# Shaping an antibody against an isopropylmalate dehydrogenase-like protein

The target was an isopropylmalate dehydrogenase-like domain-containing protein.

Target sequence: MAGHNIVVFAGDHAGPEVVAEGIKVLKAIEQHSPSAGKFNLQDHLLGGCSIDATGSPLTDEALAAANAADAVLLGAIGGPK

Starting antibody Fv: VH: QVQLQESGPGLVKPSETLSLTCTVSGGSIEGYYYYWGWIRQPPGKGLEWIGSITYYGVLRYNPSLKSRVTISVDTSKNQFSLKMNSMTAADTAVYYCARQASRYYYGSRSDLRGYFDYWGQGTLVTVSS VL: QSALTQPPSVSGAPGQRVAISCTGSSAKIKLRSPVHWYQQLPRTAPKLLIYGKDKRASGVPDRFSGSQSGTSASLVITGLQPEDEADYFCQSFDYNRMYAVFGTGTKVTVL

The predicted pose of the binder on its target:
């Protein structure tokens, strides 16, 4: 089965909720159109939450994952307040 | 309160695929801020995280196991599952399912999470001919 | 190196204080993520004990405390009781690589 690799940057605040609802659309496509393939979703941090967790707004690991992916899904990304 | 229970075969032959299911009760698997995880413990040894999944399909895997592991979720049954192929004797362990808190809490550095707050009782899986 | 290092065992008499350390595989690397702690009583599943460095889970006695700074975290048990005899695991989450890391585990023996 063909796969589509997507890196998810959910972000902070309401970002995870927005991303979750967007991903449900992708899952509906998988179910409705099986020949479209499956969406493989892995997450990384970007922006303020990444700075808090790692010291960098975008780590080398996250950048490499995004560059290797077929697409990137962004949530609500912000900086520190 | 939220309870987790593992189910599946206790005996798996070498080279075959392990298939386990975790049933969530006392609460919904559909939380935005949780991953649903699998952790194993060889007899007399420490804990090894296998992987985790959100109810909407975002995955995290232990890199050393990723090539053999598939984690999936079935929201209609309030369940999530583990498949691990190419089992060997080294994979004999107690397998736990657990809920992983994952919320990044409102921009505060001290609010980072990643702990497992509810655990199943565990199920022993033995790999033997 | 994916494990957090803990001493294999510690022991104490009832009423004494014991401490369990949890360090990264490299002593030079700071622990940027909060460390969590689990108690595993014999033949049972692990149970969340301390989360977010120093917060006790519901129902955990205040003789259990956690702390974290720099390159290490610590679990301290004061007033050691016979029922505290168990295995203890620290755990963190590596947000660079997006995976959960458990410590090597410490057996606490009550003499």
């Amino acid at each position: 089965m063909a796969g589509h690799n997507i890196v998810v940057f959910a972000g902070d605040h309401a970002g995870p909720e927005v991303v979750a609802e967007g991903i449900k659309v992708l899952k509906a496509i998988e179910q409705h159109s099986p020949s479209a393939g499956k969406f493989n979703l892995q997450d990384h941090l970007l922006g303020g939450c990444s700075i808090d967790a790692t010291g960098s707004p975008l780590t080398d690991e996250a950048l490499a994952a995004a560059n290797a992916a077929d697409a990137v899904l962004l949530g609500a990304i912000g900086g520190p307040k | 309160q939220v309870q987790l229970q593992e189910s599946g075969p206790g005996l798996v032959k070498p080279s075959e695929t392990l298939s386990l299911t975790c049933t969530v009760s006392g609460g919904s698997i559909e939380g935005y801020y949780y991953y649903w995880g699998w952790i194993r413990q060889p007899p007399g040894k420490g804990l090894e995280w296998i992987g985790s999944i959100t109810y909407y399909g975002v995955l995290r895997y232990n890199p050393s196991l990723k090539s053999r592991v598939t984690i999936s979720v079935d929201t209609s049954k309030n369940q999530f599952s583990l498949k691990m192929n190419s089992m060997t004797a080294a994979d004999t362990a107690v397998y736990y399912c657990a809920r992983q808190a994952s919320r990044y809490y409102y921009g505060s550095r001290s609010d980072l999470r990643g702990y497992f707050d509810y655990w199943g009782q565990g199920t022993l899986v033995t790999v033997s001919s | 190196q994916s494990a957090l290092t803990q001493p294999p065992s510690v022991s104490g008499a009832p009423g004494q204080r014991v401490a369990i350390s949890c360090t990264g595989s490299s002593a030079k690397i700071k622990l940027r993520s909060p460390v969590h702690w689990y108690q595993q009583l014999p033949r049972t599943a692990p149970k969340l004990l301390i989360y977010g460095k120093d917060k006790r889970a519901s129902g955990v006695p205040d003789r259990f405390s956690g702390s974290q700074s720099g390159t290490s975290a610590s679990l301290v048990i004061t007033g050691l009781q016979p029922e505290d005899e168990a295995d203890y695991f620290c755990q963190s989450f590596d947000y660079n690589r997006m995976y959960a890391v458990f410590g090597t585990g410490t057996k606490v023996t009550v003499l």

All structures and binding effects here came from computation, and none was measured.

## The D43 patch and the light chain

Round 1 tried H:Y35I, replacing a CDR-H1 tyrosine that hydrogen-bonded to the target's D43. (H: and L: mark the antibody chains, each numbered sequentially; target residues have no prefix.) Predicted affinity was far lower, and the complex could not be modelled reliably. A branched isoleucine may be a poor substitute for the flat ring.

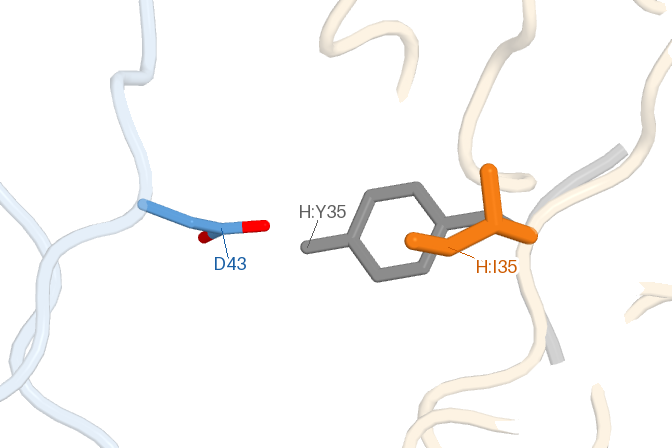
H:Y35I beside D43, with the old side chain gray, the new one orange and the target's residues blue. Throughout, dashed lines are the polar contacts of just the one model drawn; the text counts only contacts that most of the models share.

Round 2 made L:S33F in CDR-L1, where the serine grazed A53. Predicted affinity was lower. The phenylalanine reached T54, but H:Y104 lost its contacts with D12, C49 and D52, suggesting that the added bulk disturbed CDR-H3.

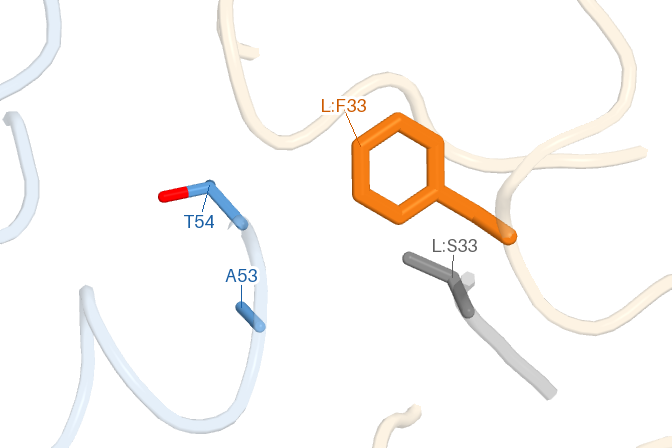
L:S33F with A53 and T54.

In round 3, L:M98K replaced a CDR-L3 methionine resting against D43 and H44. The result was a far lower predicted affinity, with no dependable binding geometry. Despite the nearby aspartate, this spot may be too enclosed for a charged lysine.

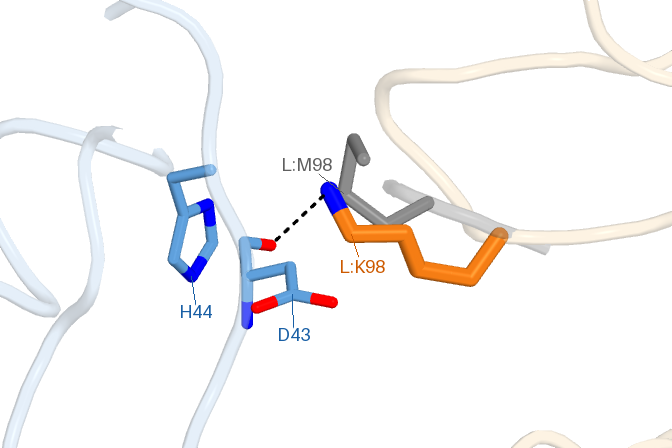
L:M98K with D43 and H44.

## The D12 loop and the T54 edge

Round 4 introduced H:Y106R in CDR-H3, where the tyrosine only brushed H13. Predicted affinity was higher, and this became the best design so far. The arginine formed a salt bridge with D12, hydrogen-bonded to the G79 backbone and lay against K81. Those contacts may have helped, though so might simply removing the ring.

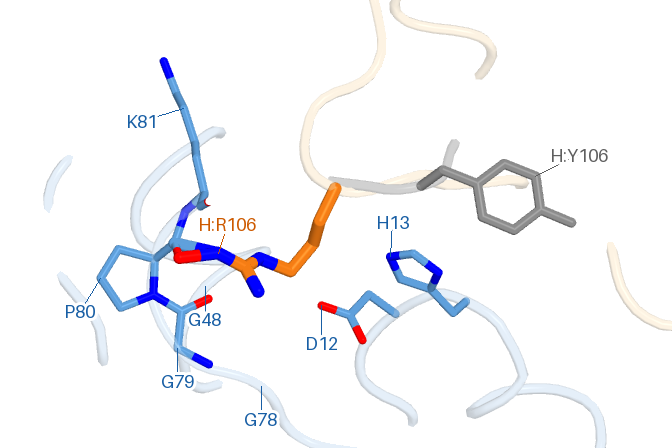
H:Y106R among D12, H13, G79 and K81.

Round 5 brought L:N96F, at a CDR-L3 asparagine touching E61. The design came out with higher predicted affinity, and the change was kept. The ring spread across T54, T59 and E61, and covering their nonpolar parts probably outweighed the loss of the salt bridge between H:R106 and D12.

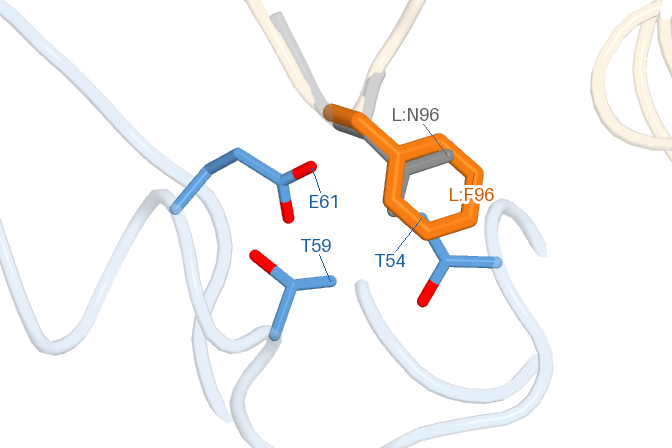
L:N96F with T54, T59 and E61.

## The E17 helix and CDR-H3

Round 6 combined H:Y33H/H:Y55N/H:Y56S/H:R60E. H:Y33 had lain along P16 and E17, hydrogen-bonding to E17 and the H13 backbone. H:Y55 had bonded to K24, H:Y56 had covered A20 and I23, and H:R60 had formed a salt bridge with D43.

Predicted affinity was far lower, and no credible complex emerged. Stripping aromatic surface from the helix and putting a negative charge beside D43 were both plausible causes.

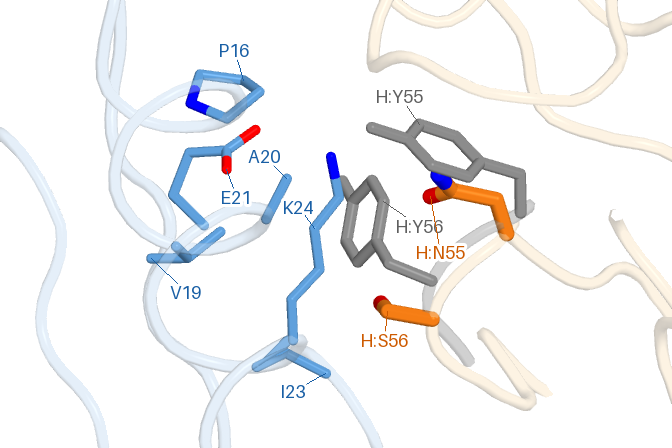
H:Y56S and H:Y55N near A20, I23 and K24, with the variant laid onto the earlier design's pose.

Round 7 tested H:G107Y/H:G114D/L:K30E/L:S33A. Of the old residues, only L:S33 kept in touch with the target, lightly, at A53. Predicted affinity was higher for the set, which was carried forward whole.

H:Y107 met H13, while H:R106 let go of it. L:A33 still skimmed A53, and H:D114 and L:E30 made no lasting contact. The contacts did not establish which change mattered.

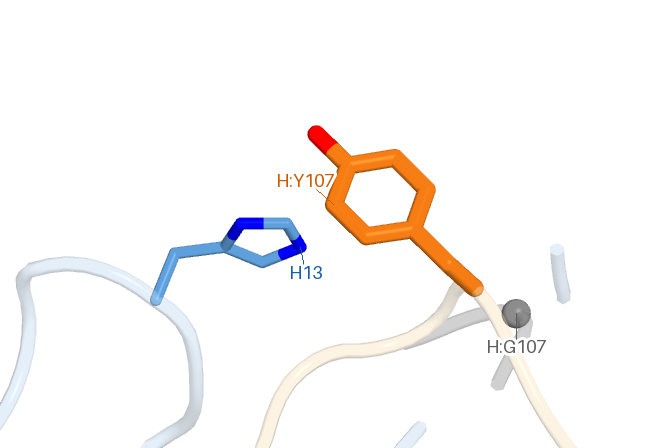
H:G107Y next to H13.

Round 8 applied H:Y32P/H:Y55H/H:R106I/H:L112P. H:Y32 had covered E17 and A20 and hydrogen-bonded to E21, while H:Y55 held K24. H:R106 had reached D12, G48 and G79 through K81, and by now had a salt bridge with D52. H:L112 had rested on D52 and A53.

This variant had lower predicted affinity. None of the new residues held a steady contact, and H:Y107 left H13. The prolines may have reshaped their loops, but no single change could be blamed.

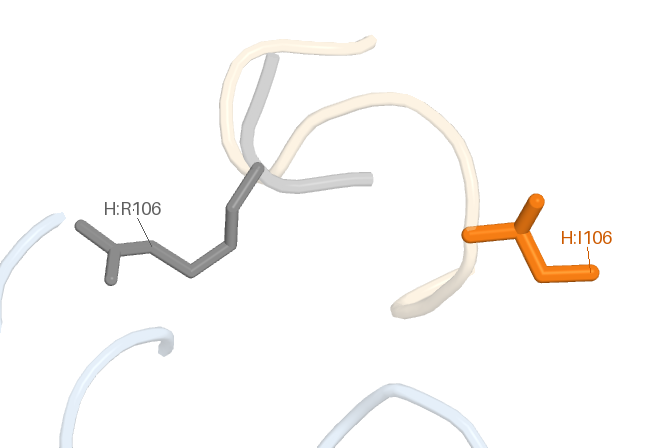
H:R106I, with the old binder laid onto the new pose and no target residue close enough to draw.

Round 9 used H:Y107A to trim away the ring touching H13. Predicted affinity was about the same, so the tyrosine stayed. Alanine made no steady contact, implying that the ring's contact with H13 did not explain round 7's gain.

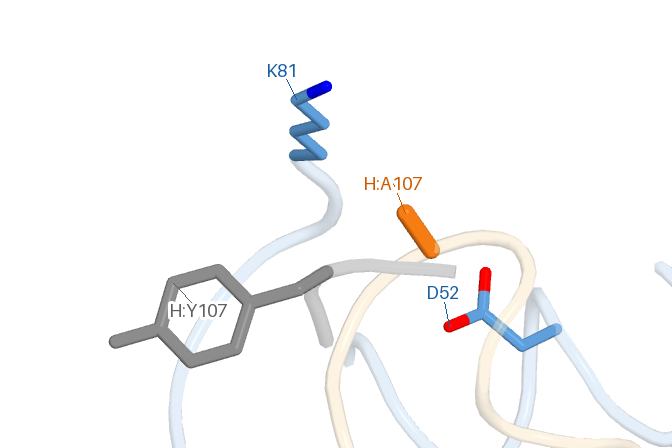
H:Y107A with D52 and K81, the old binder laid onto the new pose.

## The strand and its neighbouring helix

Round 10 made H:R60Y, replacing the CDR-H2 arginine paired with D43. Predicted affinity ended up far lower. The tyrosine touched and hydrogen-bonded to D43, and H:R106 found a salt bridge with E17, but H:Y104 lost D12, C49 and D52. A neutral hydrogen bond apparently could not replace the charge pair and preserve the surrounding fit.

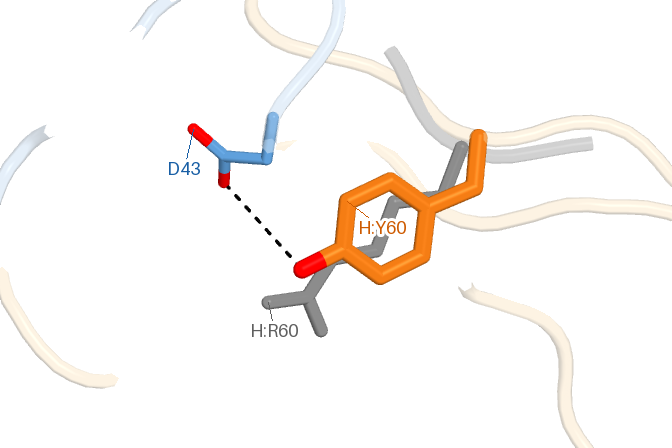
H:R60Y beside D43.

In round 11, H:Y32W enlarged the ring that covered E17 and A20 and bonded to E21. The change left predicted affinity lower. Tryptophan kept only E17, while H:Y33 stopped resting against E17 and H:Y55 lost K24. The larger ring probably unsettled its neighbours along the helix.

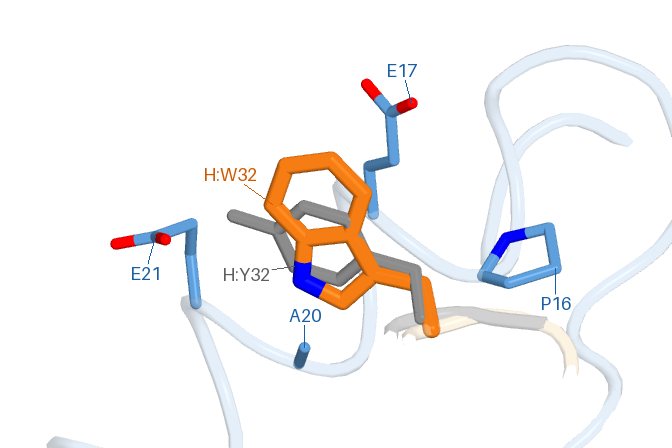
H:Y32W with P16, E17, A20 and E21.

Round 12, H:Y55F, removed the hydroxyl from the tyrosine that touched and bonded to K24. Predicted affinity was essentially unchanged, and the change was not adopted. Phenylalanine had no steady contact. H:Y32 traded its E21 bond for contact with P16, and H:R113 bonded to the C49 backbone. The K24 bond seemed dispensable, or easily compensated.

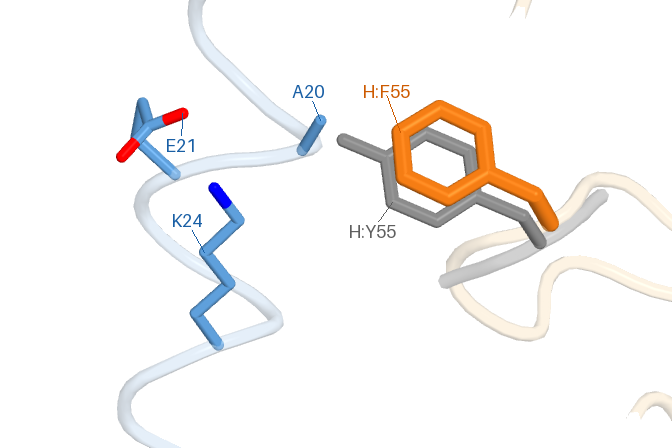
H:Y55F near A20, E21 and K24.

Round 13 tried H:V58I, where valine lay along L41, Q42 and D43 of a target strand. With predicted affinity about level, valine was retained. Isoleucine reached V8 and I23 but gave up L41. Elsewhere H:R113 bonded to the C49 backbone, and H:R106 touched G78 but lost its D52 salt bridge. Either branched hydrophobic residue appeared to fit.

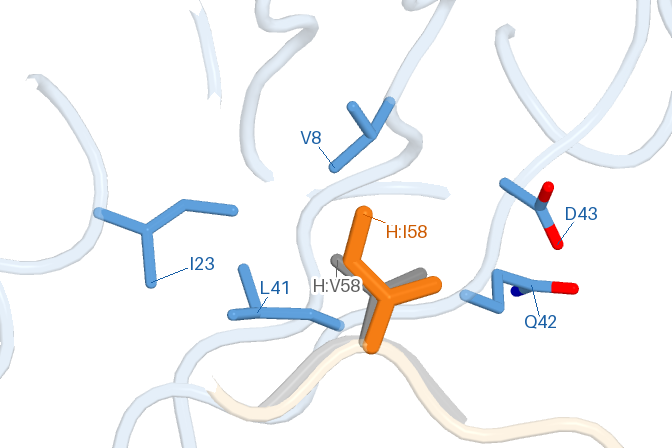
H:V58I among V8, I23, L41, Q42 and D43.

Round 14 combined H:Y56W/H:G57F/H:R60M/L:F96A. H:Y56 had covered A20 and I23, H:G57 had grazed K27 and L41, H:R60 had paired with D43, and L:F96 had spanned T54, T59 and E61. Together, the changes gave far lower predicted affinity.

H:W56 kept the tyrosine's partners and H:F57 met K27, but H:M60 hardly reached D43 and L:A96 kept only T59. H:R103 took up a salt bridge with D43, while H:Y33 lost H13 and P16. Giving up both H:R60 and L:F96 was a likely cost, though neither was isolated here.

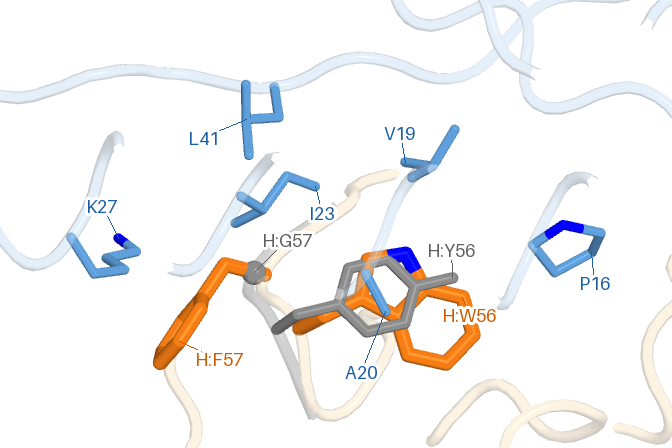
H:Y56W and H:G57F near A20, I23, K27 and L41.

## Around D52 and D43

Round 15, H:R106G, removed the side chain that paired with D52, bonded to the G79 backbone and touched D12, G48, P80 and K81. Predicted affinity scarcely moved, and the best design so far kept its arginine. Glycine merely brushed D52, so the arginine's network seemed to add little in this setting. Round 4 may have owed more to losing tyrosine, or later changes may have made arginine redundant.

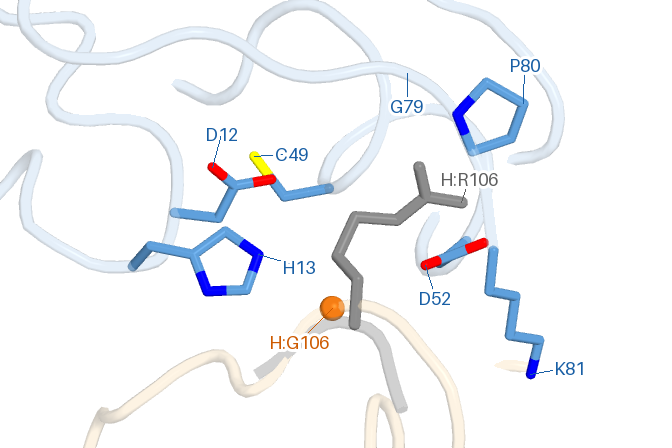
H:R106G near D12, D52, G79 and K81.

Round 16 tested H:Y35F, at the tyrosine hydrogen-bonded to D43. Predicted affinity was similar, and tyrosine remained. Phenylalanine only skimmed D43. L:R97 gained a salt bridge with E61, while H:R106 lost K81 and H:Y107 lost H13. Read alongside round 1, this suggested that the ring mattered more than the hydroxyl.

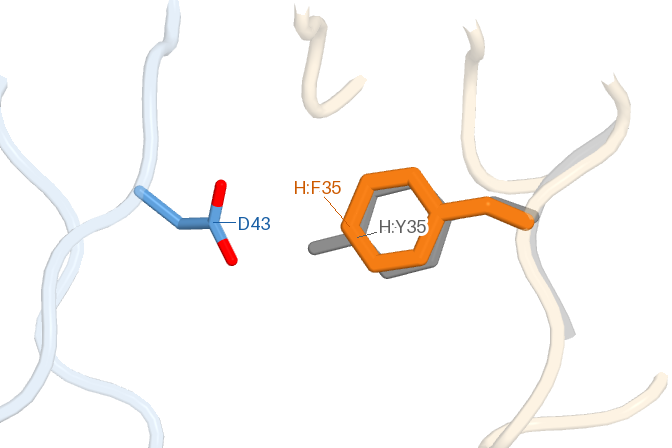
H:Y35F beside D43.

Round 17 made H:Y32V/H:G57N/H:R60H/H:L112Y. H:Y32 had engaged E17, A20 and E21, and H:G57 had lightly touched K27 and L41. H:R60 had paired with D43, and H:L112 had sat against D52 and A53. Lower predicted affinity followed.

H:V32 touched P16 and E17, H:N57 met K27, and H:H60 lay against Q42 and hydrogen-bonded to D43, which also paired with H:R103. H:Y112 held no contact, H:Y104 lost D12 and C49, and H:Y55 lost its K24 bond. The new bonds apparently could not offset these scattered losses.

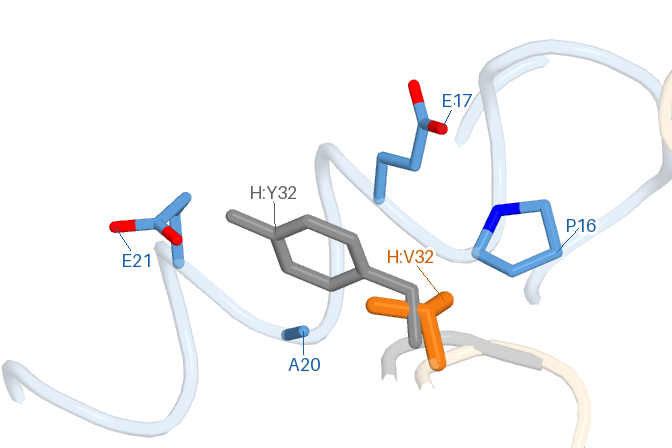
H:Y32V with P16, E17, A20 and E21.

Round 18 tried H:L59H/H:R60Y/H:R106E/L:A33Y. H:L59 had shared a backbone hydrogen bond with L41, H:R60 had paired with D43, H:R106 had reached D12, D52 and the G79 loop, and L:A33 had grazed A53.

Predicted affinity was far lower, with no trustworthy structure. H:R60Y had already been costly alone, and the ring at L:33 echoed round 2. Glutamate near D12 and D52 may have added repulsion.

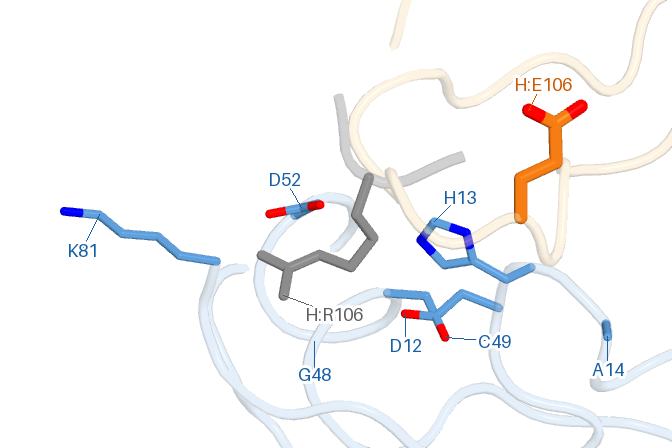
H:R106E near D12, D52 and K81, with the variant laid onto the earlier design's pose.

## What this target wants

The best design overall came from round 7 and carried H:Y106R/H:G107Y/H:G114D/L:K30E/L:S33A/L:N96F. Its predicted affinity was far higher than the starting antibody's, and its interface was modelled with confidence.

Final sequence: VH: QVQLQESGPGLVKPSETLSLTCTVSGGSIEGYYYYWGWIRQPPGKGLEWIGSITYYGVLRYNPSLKSRVTISVDTSKNQFSLKMNSMTAADTAVYYCARQASRYYRYSRSDLRDYFDYWGQGTLVTVSS VL: QSALTQPPSVSGAPGQRVAISCTGSSAKIELRAPVHWYQQLPRTAPKLLIYGKDKRASGVPDRFSGSQSGTSASLVITGLQPEDEADYFCQSFDYFRMYAVFGTGTKVTVL

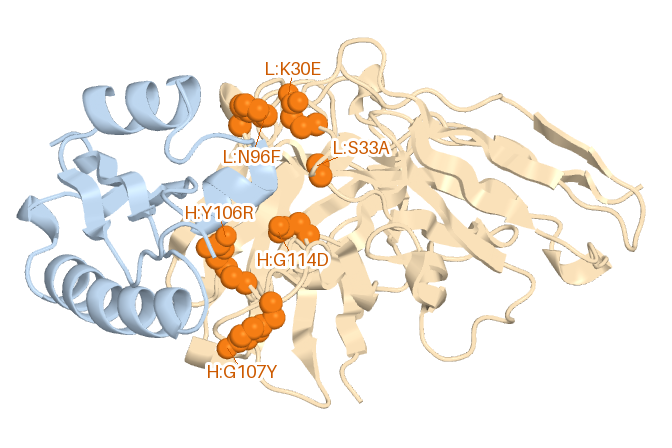
The final complex, with the target pale blue, the binder pale orange and the side chains that differ from the start as orange spheres.

The predictions favored a specific arrangement around D43: arginine at H:60, an aromatic ring at H:35, and methionine rather than lysine at L:98. Valine or isoleucine suited H:58, next to the backbone bond between H:L59 and L41. Phenylalanine at L:96 was favored for covering T54, T59 and E61.

Along the E17 helix, tyrosine was preferred to tryptophan at H:32. H:Y33 and H:Y56 also covered this helix, and H:Y104 and H:L112 sat by D52, though none was tested alone. H:Y104's contacts were lost in several designs with lower predicted affinity, so they seemed worth protecting.

The hydroxyls at H:35 and H:55 and the side chains at H:106 and H:107 each appeared dispensable, although H:106 had done better without its original tyrosine. The predictions argued against a bulky ring at L:33, against replacing H:R60, and against changing several established contacts at once.